Side-chain replacements in a nanobody directed at an Alistipes DUF1735 protein

The target was a DUF1735 domain-containing protein from Alistipes.

Target sequence: MKKILRLFLVGSLLLVSCQDDEEMKYASVYFPLATWADGNGIFQTKFDFSRDTTYIVGAYCSGSIMPEHDIRVTMGLATDSLASAKQVSAAIQAYELLPESAYTVEPATLECTIRRGTERGDLLVTFHTSRLDADKKYILPLRIQSVSEYGIAPRYNTLFFGITKR

Starting nanobody (the binder), numbered sequentially along the chain: EVQLVESGGGLVQAGGSLGLSCSASGLTVSSSLNGWYRQAPGKQREFVARIFPKGLTFYADTVKGRFTISRDNAKNTVYLQMNSLKPEDTAVYYCSSDDRRQRTYWGQGTLVTVSS

All structures and binding effects described here were computed, and none was measured.

The first mutant carried Q102L in CDR3, where the glutamine had rested against target L33 and made a backbone hydrogen bond to target R120. The predictions indicated that the replacement might make the binder more potent than the starting design. Leucine kept the bond and packed against target P32, L33, W36, I56 and R120, a largely nonpolar pocket that probably suited it better than an amide. This mutant became the template, the best design so far and the basis for further replacements.

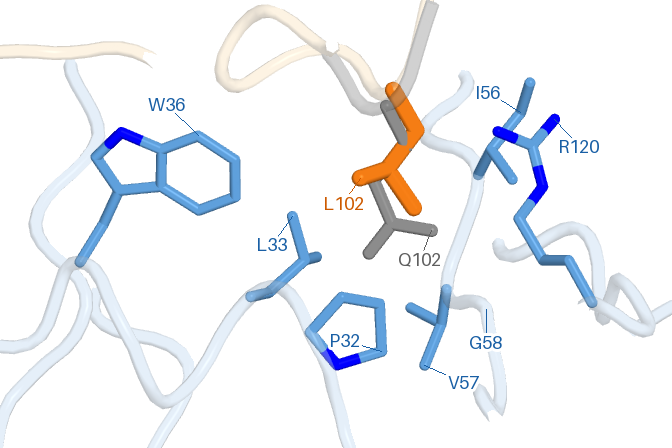
Q102L with target P32, L33, W36, I56 and R120, showing the old side chain in gray, the new one in orange and target residues in blue. Here and below, any dashes link polar atoms that lie close in one sampled model; a bond that most other predictions lack is treated as absent in the text.

R100S+L102Q altered that leucine and its CDR3 neighbour R100, which had lain against target W36 and F43 and hydrogen-bonded to the backbone of target Q44. The predicted consequence for complex formation was a large loss. Serine reached only W36, and glutamine covered less of the pocket, although it bonded to the backbone of target I56. Both sites had given up packing, which plausibly explained the result.

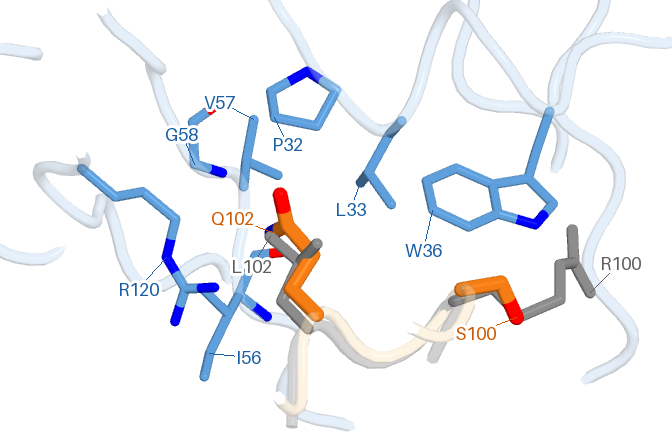
R100S+L102Q with target P32, L33, W36, I56 and R120.

F52W+F58I+D98L spanned two loops. In CDR2, F52 had contacted target Y30 and T35, and F58 target S62; in CDR3, D98 had hydrogen-bonded to target Y60. Relative to the template, the modelled interaction became stronger. Tryptophan added a hydrogen bond to Y30 and contact with S62, isoleucine lay against target G63, and leucine packed on Y60. The indole's hydrogen bond or the removal of a partly buried charge may have helped, but the effects could not be separated. All three replacements entered the template.

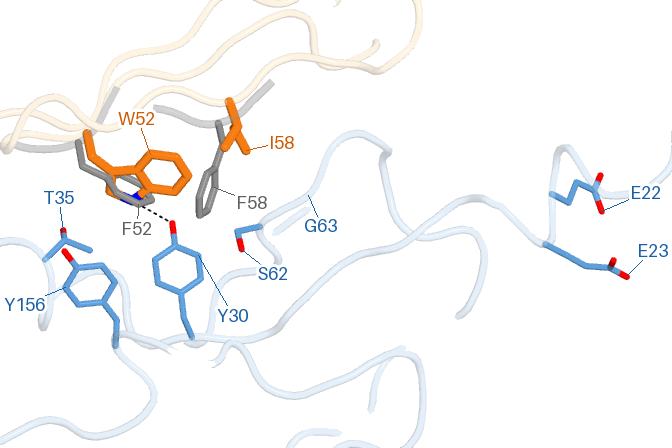
F52W and F58I with target Y30, T35, S62 and G63.

L102W replaced a leucine that now contacted target P32, L33, I56 and V57. With this change, the binder was expected to grip the target far more loosely than the template did. Tryptophan lost V57 but reached target G58, A59 and Y60 and hydrogen-bonded to target D122. The added contacts did not explain the loss, although the ring may have been too bulky to sit comfortably.

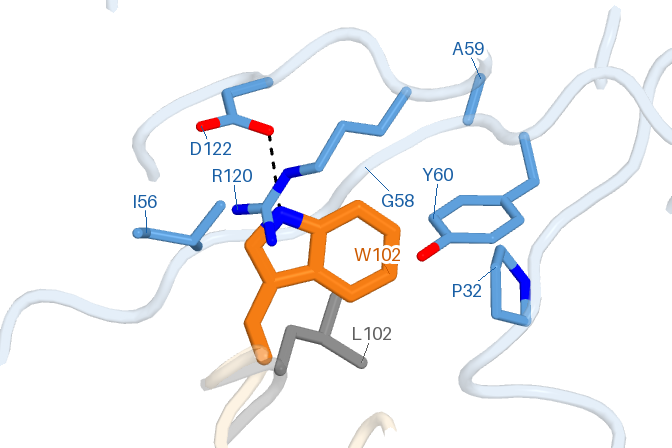
L102W with target P32, I56, G58, A59, Y60 and D122.

In L33P+T104V, the binder's own L33, in CDR1, had packed against target W36, while T104 had hydrogen-bonded to target R120. The pair produced much looser predicted binding than the template. Proline still met W36, but valine, lacking a hydroxyl, only grazed target Y60 and R120. Binder P53 and K54 also lost their contacts with target W36 and A37. The missing bond, a loop distorted by proline, or both could have been responsible.

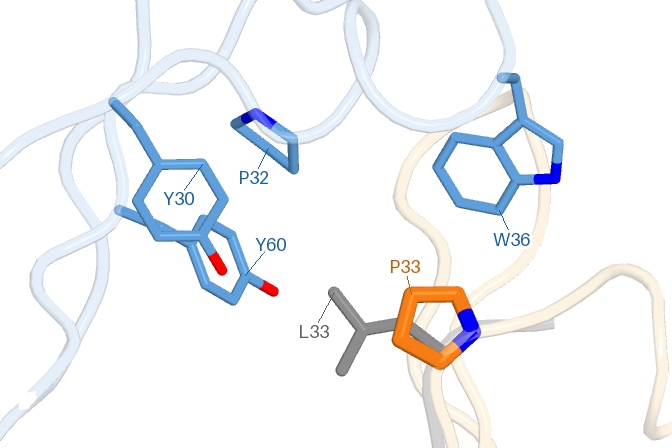
L33P with target Y30, P32, W36 and Y60.

L102Q was next made alone, at the leucine lying among target P32, L33, I56 and V57. Binding was predicted to be weakened relative to the template. Glutamine retained L33, I56 and the backbone bond but lost the other two contacts, consistent with a preference for a nonpolar side chain. The loss was smaller than for R100S+L102Q, suggesting that the serine had contributed there, although the templates differed.

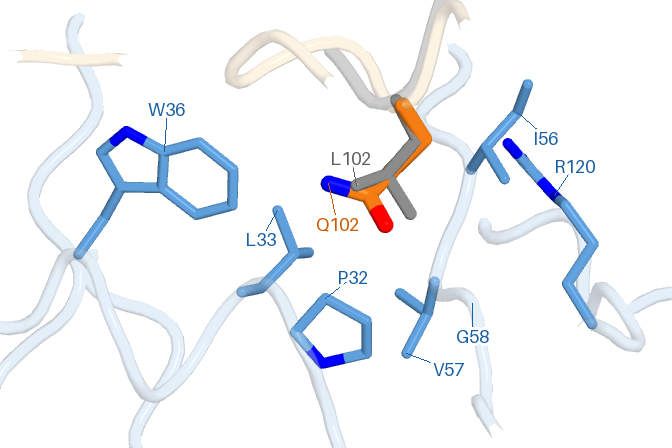
L102Q with target P32, L33, I56, V57 and R120.

S31L+R50G+W52R changed S31, whose backbone bonded to target W36; R50, which formed a salt bridge with target E119; and W52, which engaged target Y30, T35 and S62. The calculations suggested a much less potent binder than the template. No reliable binding arrangement emerged, so new contacts could not be assigned. Removing a salt bridge and a large aromatic surface together may have left CDR2 without an anchor.

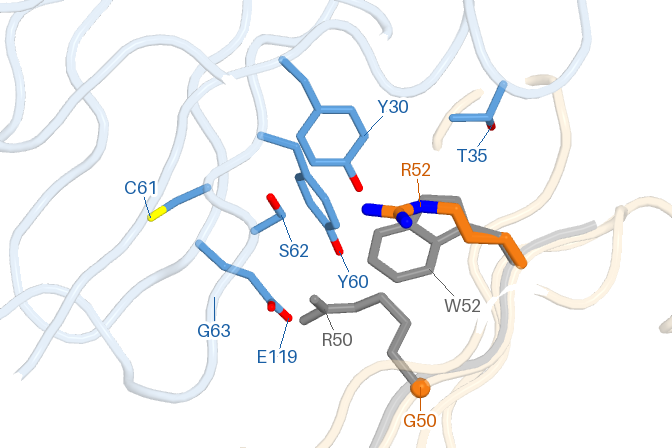
R50G and W52R, laid onto the template's pose, with target Y30, T35, S62 and E119.

L98F+L102I exchanged two CDR3 leucines, the first lying on target Y60 and the second in the pocket around target L33 and I56. Complex formation suffered a large predicted loss, and the binder could not be placed with confidence. Both replacements were hydrophobic, so shape was the likelier problem, whether from the larger ring or from isoleucine's branch close to the backbone.

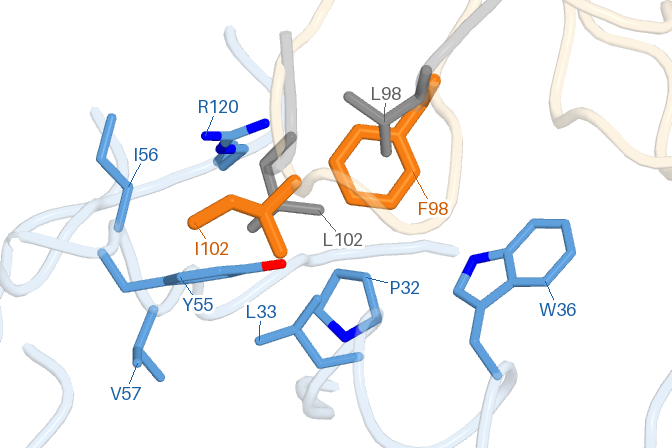
L98F+L102I with target P32, L33, W36, I56 and V57.

In P53L+I58M+R100Y, P53 had touched target W36 and I58 target G63, while R100 had packed on target W36 and F43 and bonded to target Q44 and Y55. The computed interaction was neither appreciably stronger nor weaker than the template's. Leucine kept W36, methionine added target M24, and tyrosine retained only W36. Arginine at 100 thus appeared dispensable in this combination, though gains elsewhere may have masked a cost. The template was retained.

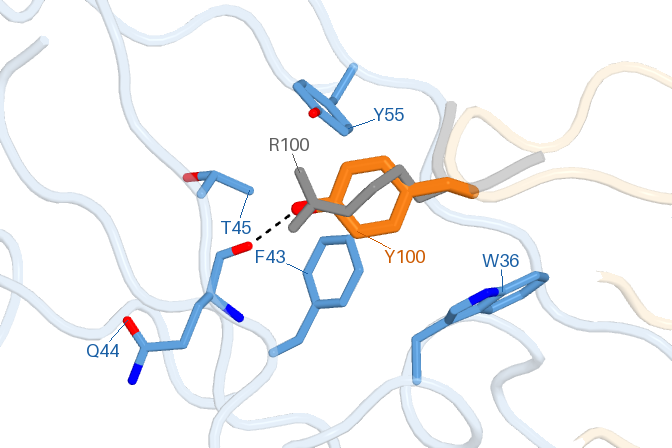
R100Y with target W36, F43, Q44 and Y55.

R50L+L98F+L102M involved the salt bridge to target E119, the leucine on target Y60 and the leucine in the pocket. This binder was predicted to hold the target far less tightly than the template did. Phenylalanine and methionine both packed extensively, but L50 made little contact, and framework Y37 of the binder lost its hold on E119. Disruption around that glutamate was one possible cause, despite a new salt bridge from binder R45; poor fit in CDR3 was another.

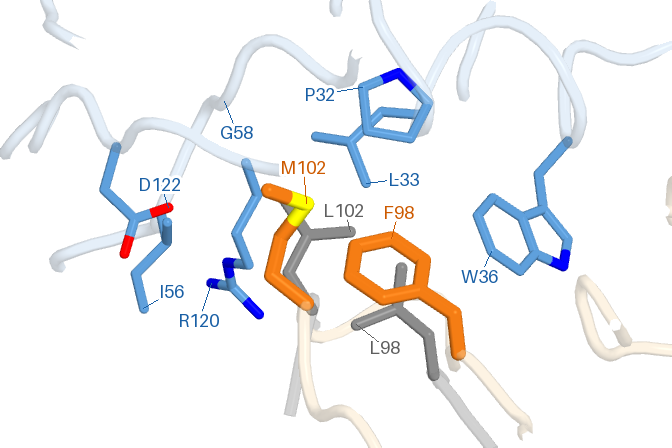
L98F and L102M with target P32, L33, W36, I56 and R120.

L102R again changed the residue enclosed by target P32, L33, I56 and V57. Compared with the template, it gave much looser binding in the calculations, with no dependable pose. A long, positively charged side chain would probably be costly to bury in this nonpolar pocket, particularly beside target R120.

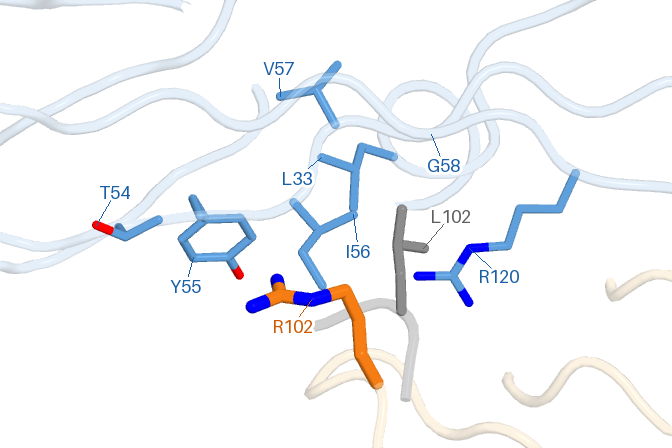
L102R with target L33, I56, V57 and R120.

S32R replaced a CDR1 serine that had only brushed target W36. Predicted binding was essentially unchanged, and the template was kept. Arginine likewise made almost no contact, suggesting that this position lay at the margin of the interface.

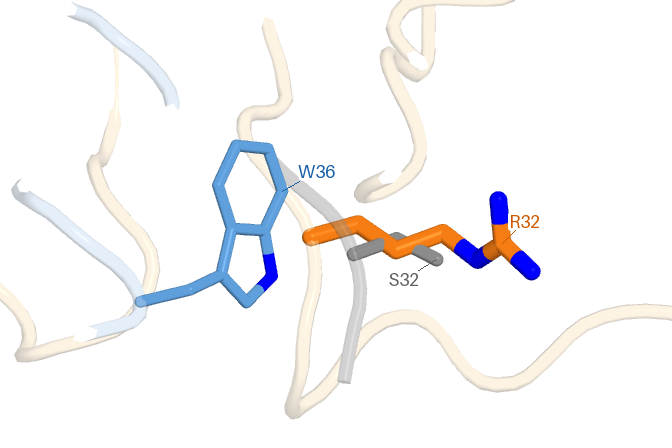
S32R with target W36.

W52Y replaced the tryptophan that hydrogen-bonded to target Y30 and packed against Y30, T35 and S62. The model suggested a binder about as potent as the template. Tyrosine lost S62 but preserved the other contacts, including the bond, so either polar aromatic residue appeared to serve. Tryptophan was carried forward.

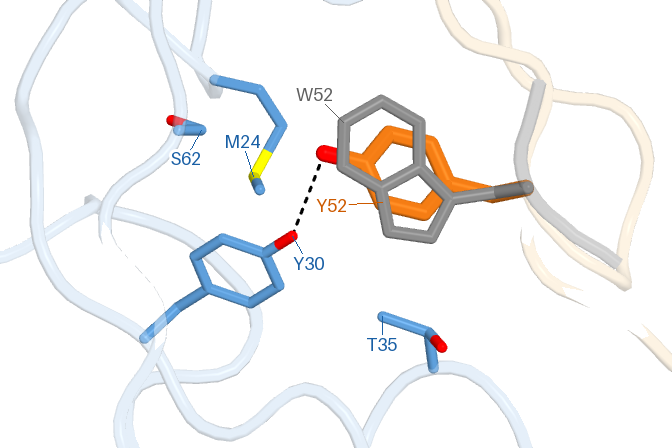
W52Y with target Y30, T35 and S62.

R101H+L102G altered the pocket leucine and R101, which had lain on target Y55 and bonded to the backbone of target T54. The computed effect on complex formation was a large loss. Histidine kept only Y55, and glycine only the backbone bond to target R120. An empty pocket and a more flexible loop were likely costs, although the histidine's share was unknown.

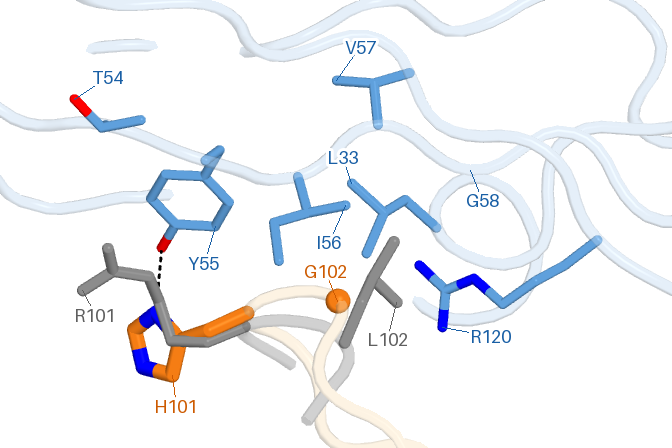
R101H+L102G with target L33, T54, Y55, I56 and R120.

L33I+R50K changed the binder leucine resting on target W36 and the arginine paired with target E119. Together they strengthened the predicted interaction relative to the template. Isoleucine kept W36, while lysine preserved the salt bridge and bonded to the backbone of target S62. Binder F47 and L56 also gained contacts with target Y26 and Y156, respectively. These conservative changes may have let the surfaces settle closer, though neither was tested alone. The mutant became the new template.

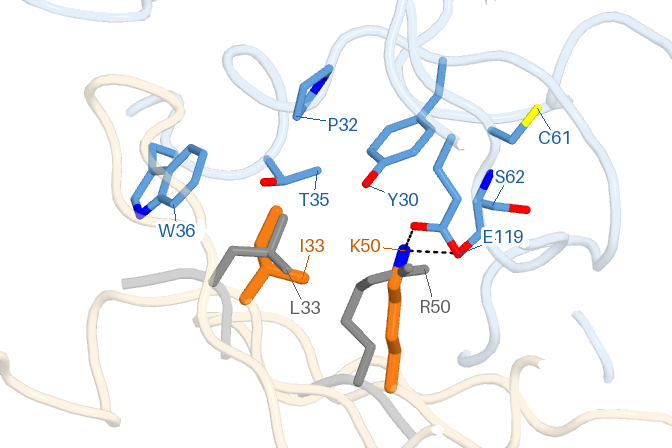
L33I+R50K with target W36, S62 and E119.

In K54P+L102V, K54 of CDR2 had bonded to the backbone of target A37, and L102 had by now extended its contacts to target W36 and Y60. The binder's expected grip was far looser than the template's. Proline lost the bond and scarcely met the target, while valine packed only on target L33, I56 and Y60. An underfilled pocket or a constrained CDR2 could each have contributed.

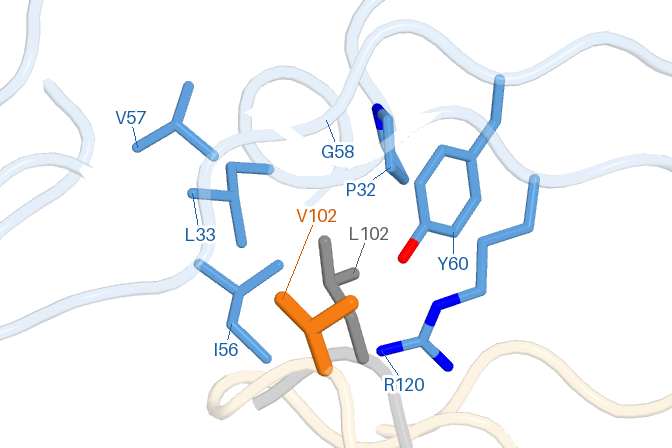
K54P+L102V, shown at position 102 with target P32, L33, I56, V57 and Y60.

L102H replaced the leucine contacting target P32, L33, W36, I56, V57 and Y60. It produced much looser modelled binding than the template. Histidine gained target G58 and a further hydrogen bond to target R120 but lost W36, V57 and Y60. The polar ring apparently could not compensate for the lost hydrophobic fit.

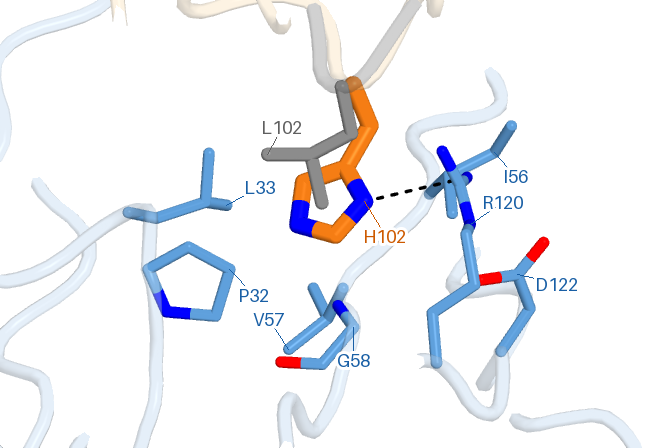
L102H with target P32, L33, I56, V57, G58 and R120.

The best design overall was therefore L33I+R50K+F52W+F58I+D98L+Q102L. It had a confidently modelled interface and was predicted to bind far better than the starting nanobody.

Final sequence: EVQLVESGGGLVQAGGSLGLSCSASGLTVSSSINGWYRQAPGKQREFVAKIWPKGLTIYADTVKGRFTISRDNAKNTVYLQMNSLKPEDTAVYYCSSLDRRLRTYWGQGTLVTVSS

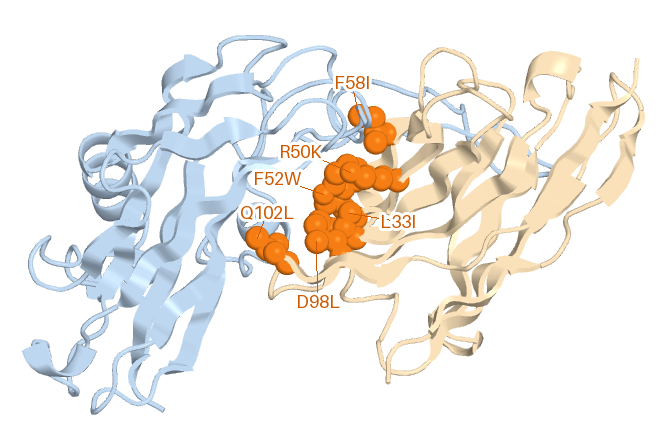
The final complex, with the target in pale blue, the binder in pale orange and side chains differing from the start as orange spheres.

The predictions most clearly favored leucine at binder position 102, in the pocket formed by target P32, L33, W36, I56, V57 and Y60. Glutamine, tryptophan, arginine and histidine each did worse alone, and isoleucine, methionine, valine and glycine appeared only in poorer combinations. At 52, tryptophan or tyrosine supplied both packing and a hydrogen bond to target Y30. The best design also had lysine at 50 facing target E119, isoleucine at 33 against target W36, isoleucine at 58 against target M24 and Y26, and leucine at 98 on target Y60, although these preferences rested on combined replacements.

Binder Y37, K54, R100 and T104 provided hydrogen bonds to target E119, A37, Q44 and R120, respectively. Position 32 tolerated arginine, and 53, 58 and 100 accepted one joint change. With the same caution about combinations, the predictions disfavored losing the positive charge at 50, proline at 33 or 54, phenylalanine at 98, serine at 100 and valine at 104. Overall, they favored a well-fitted aliphatic side chain in the pocket, supported by polar contacts around it, over added bulk or a buried charge.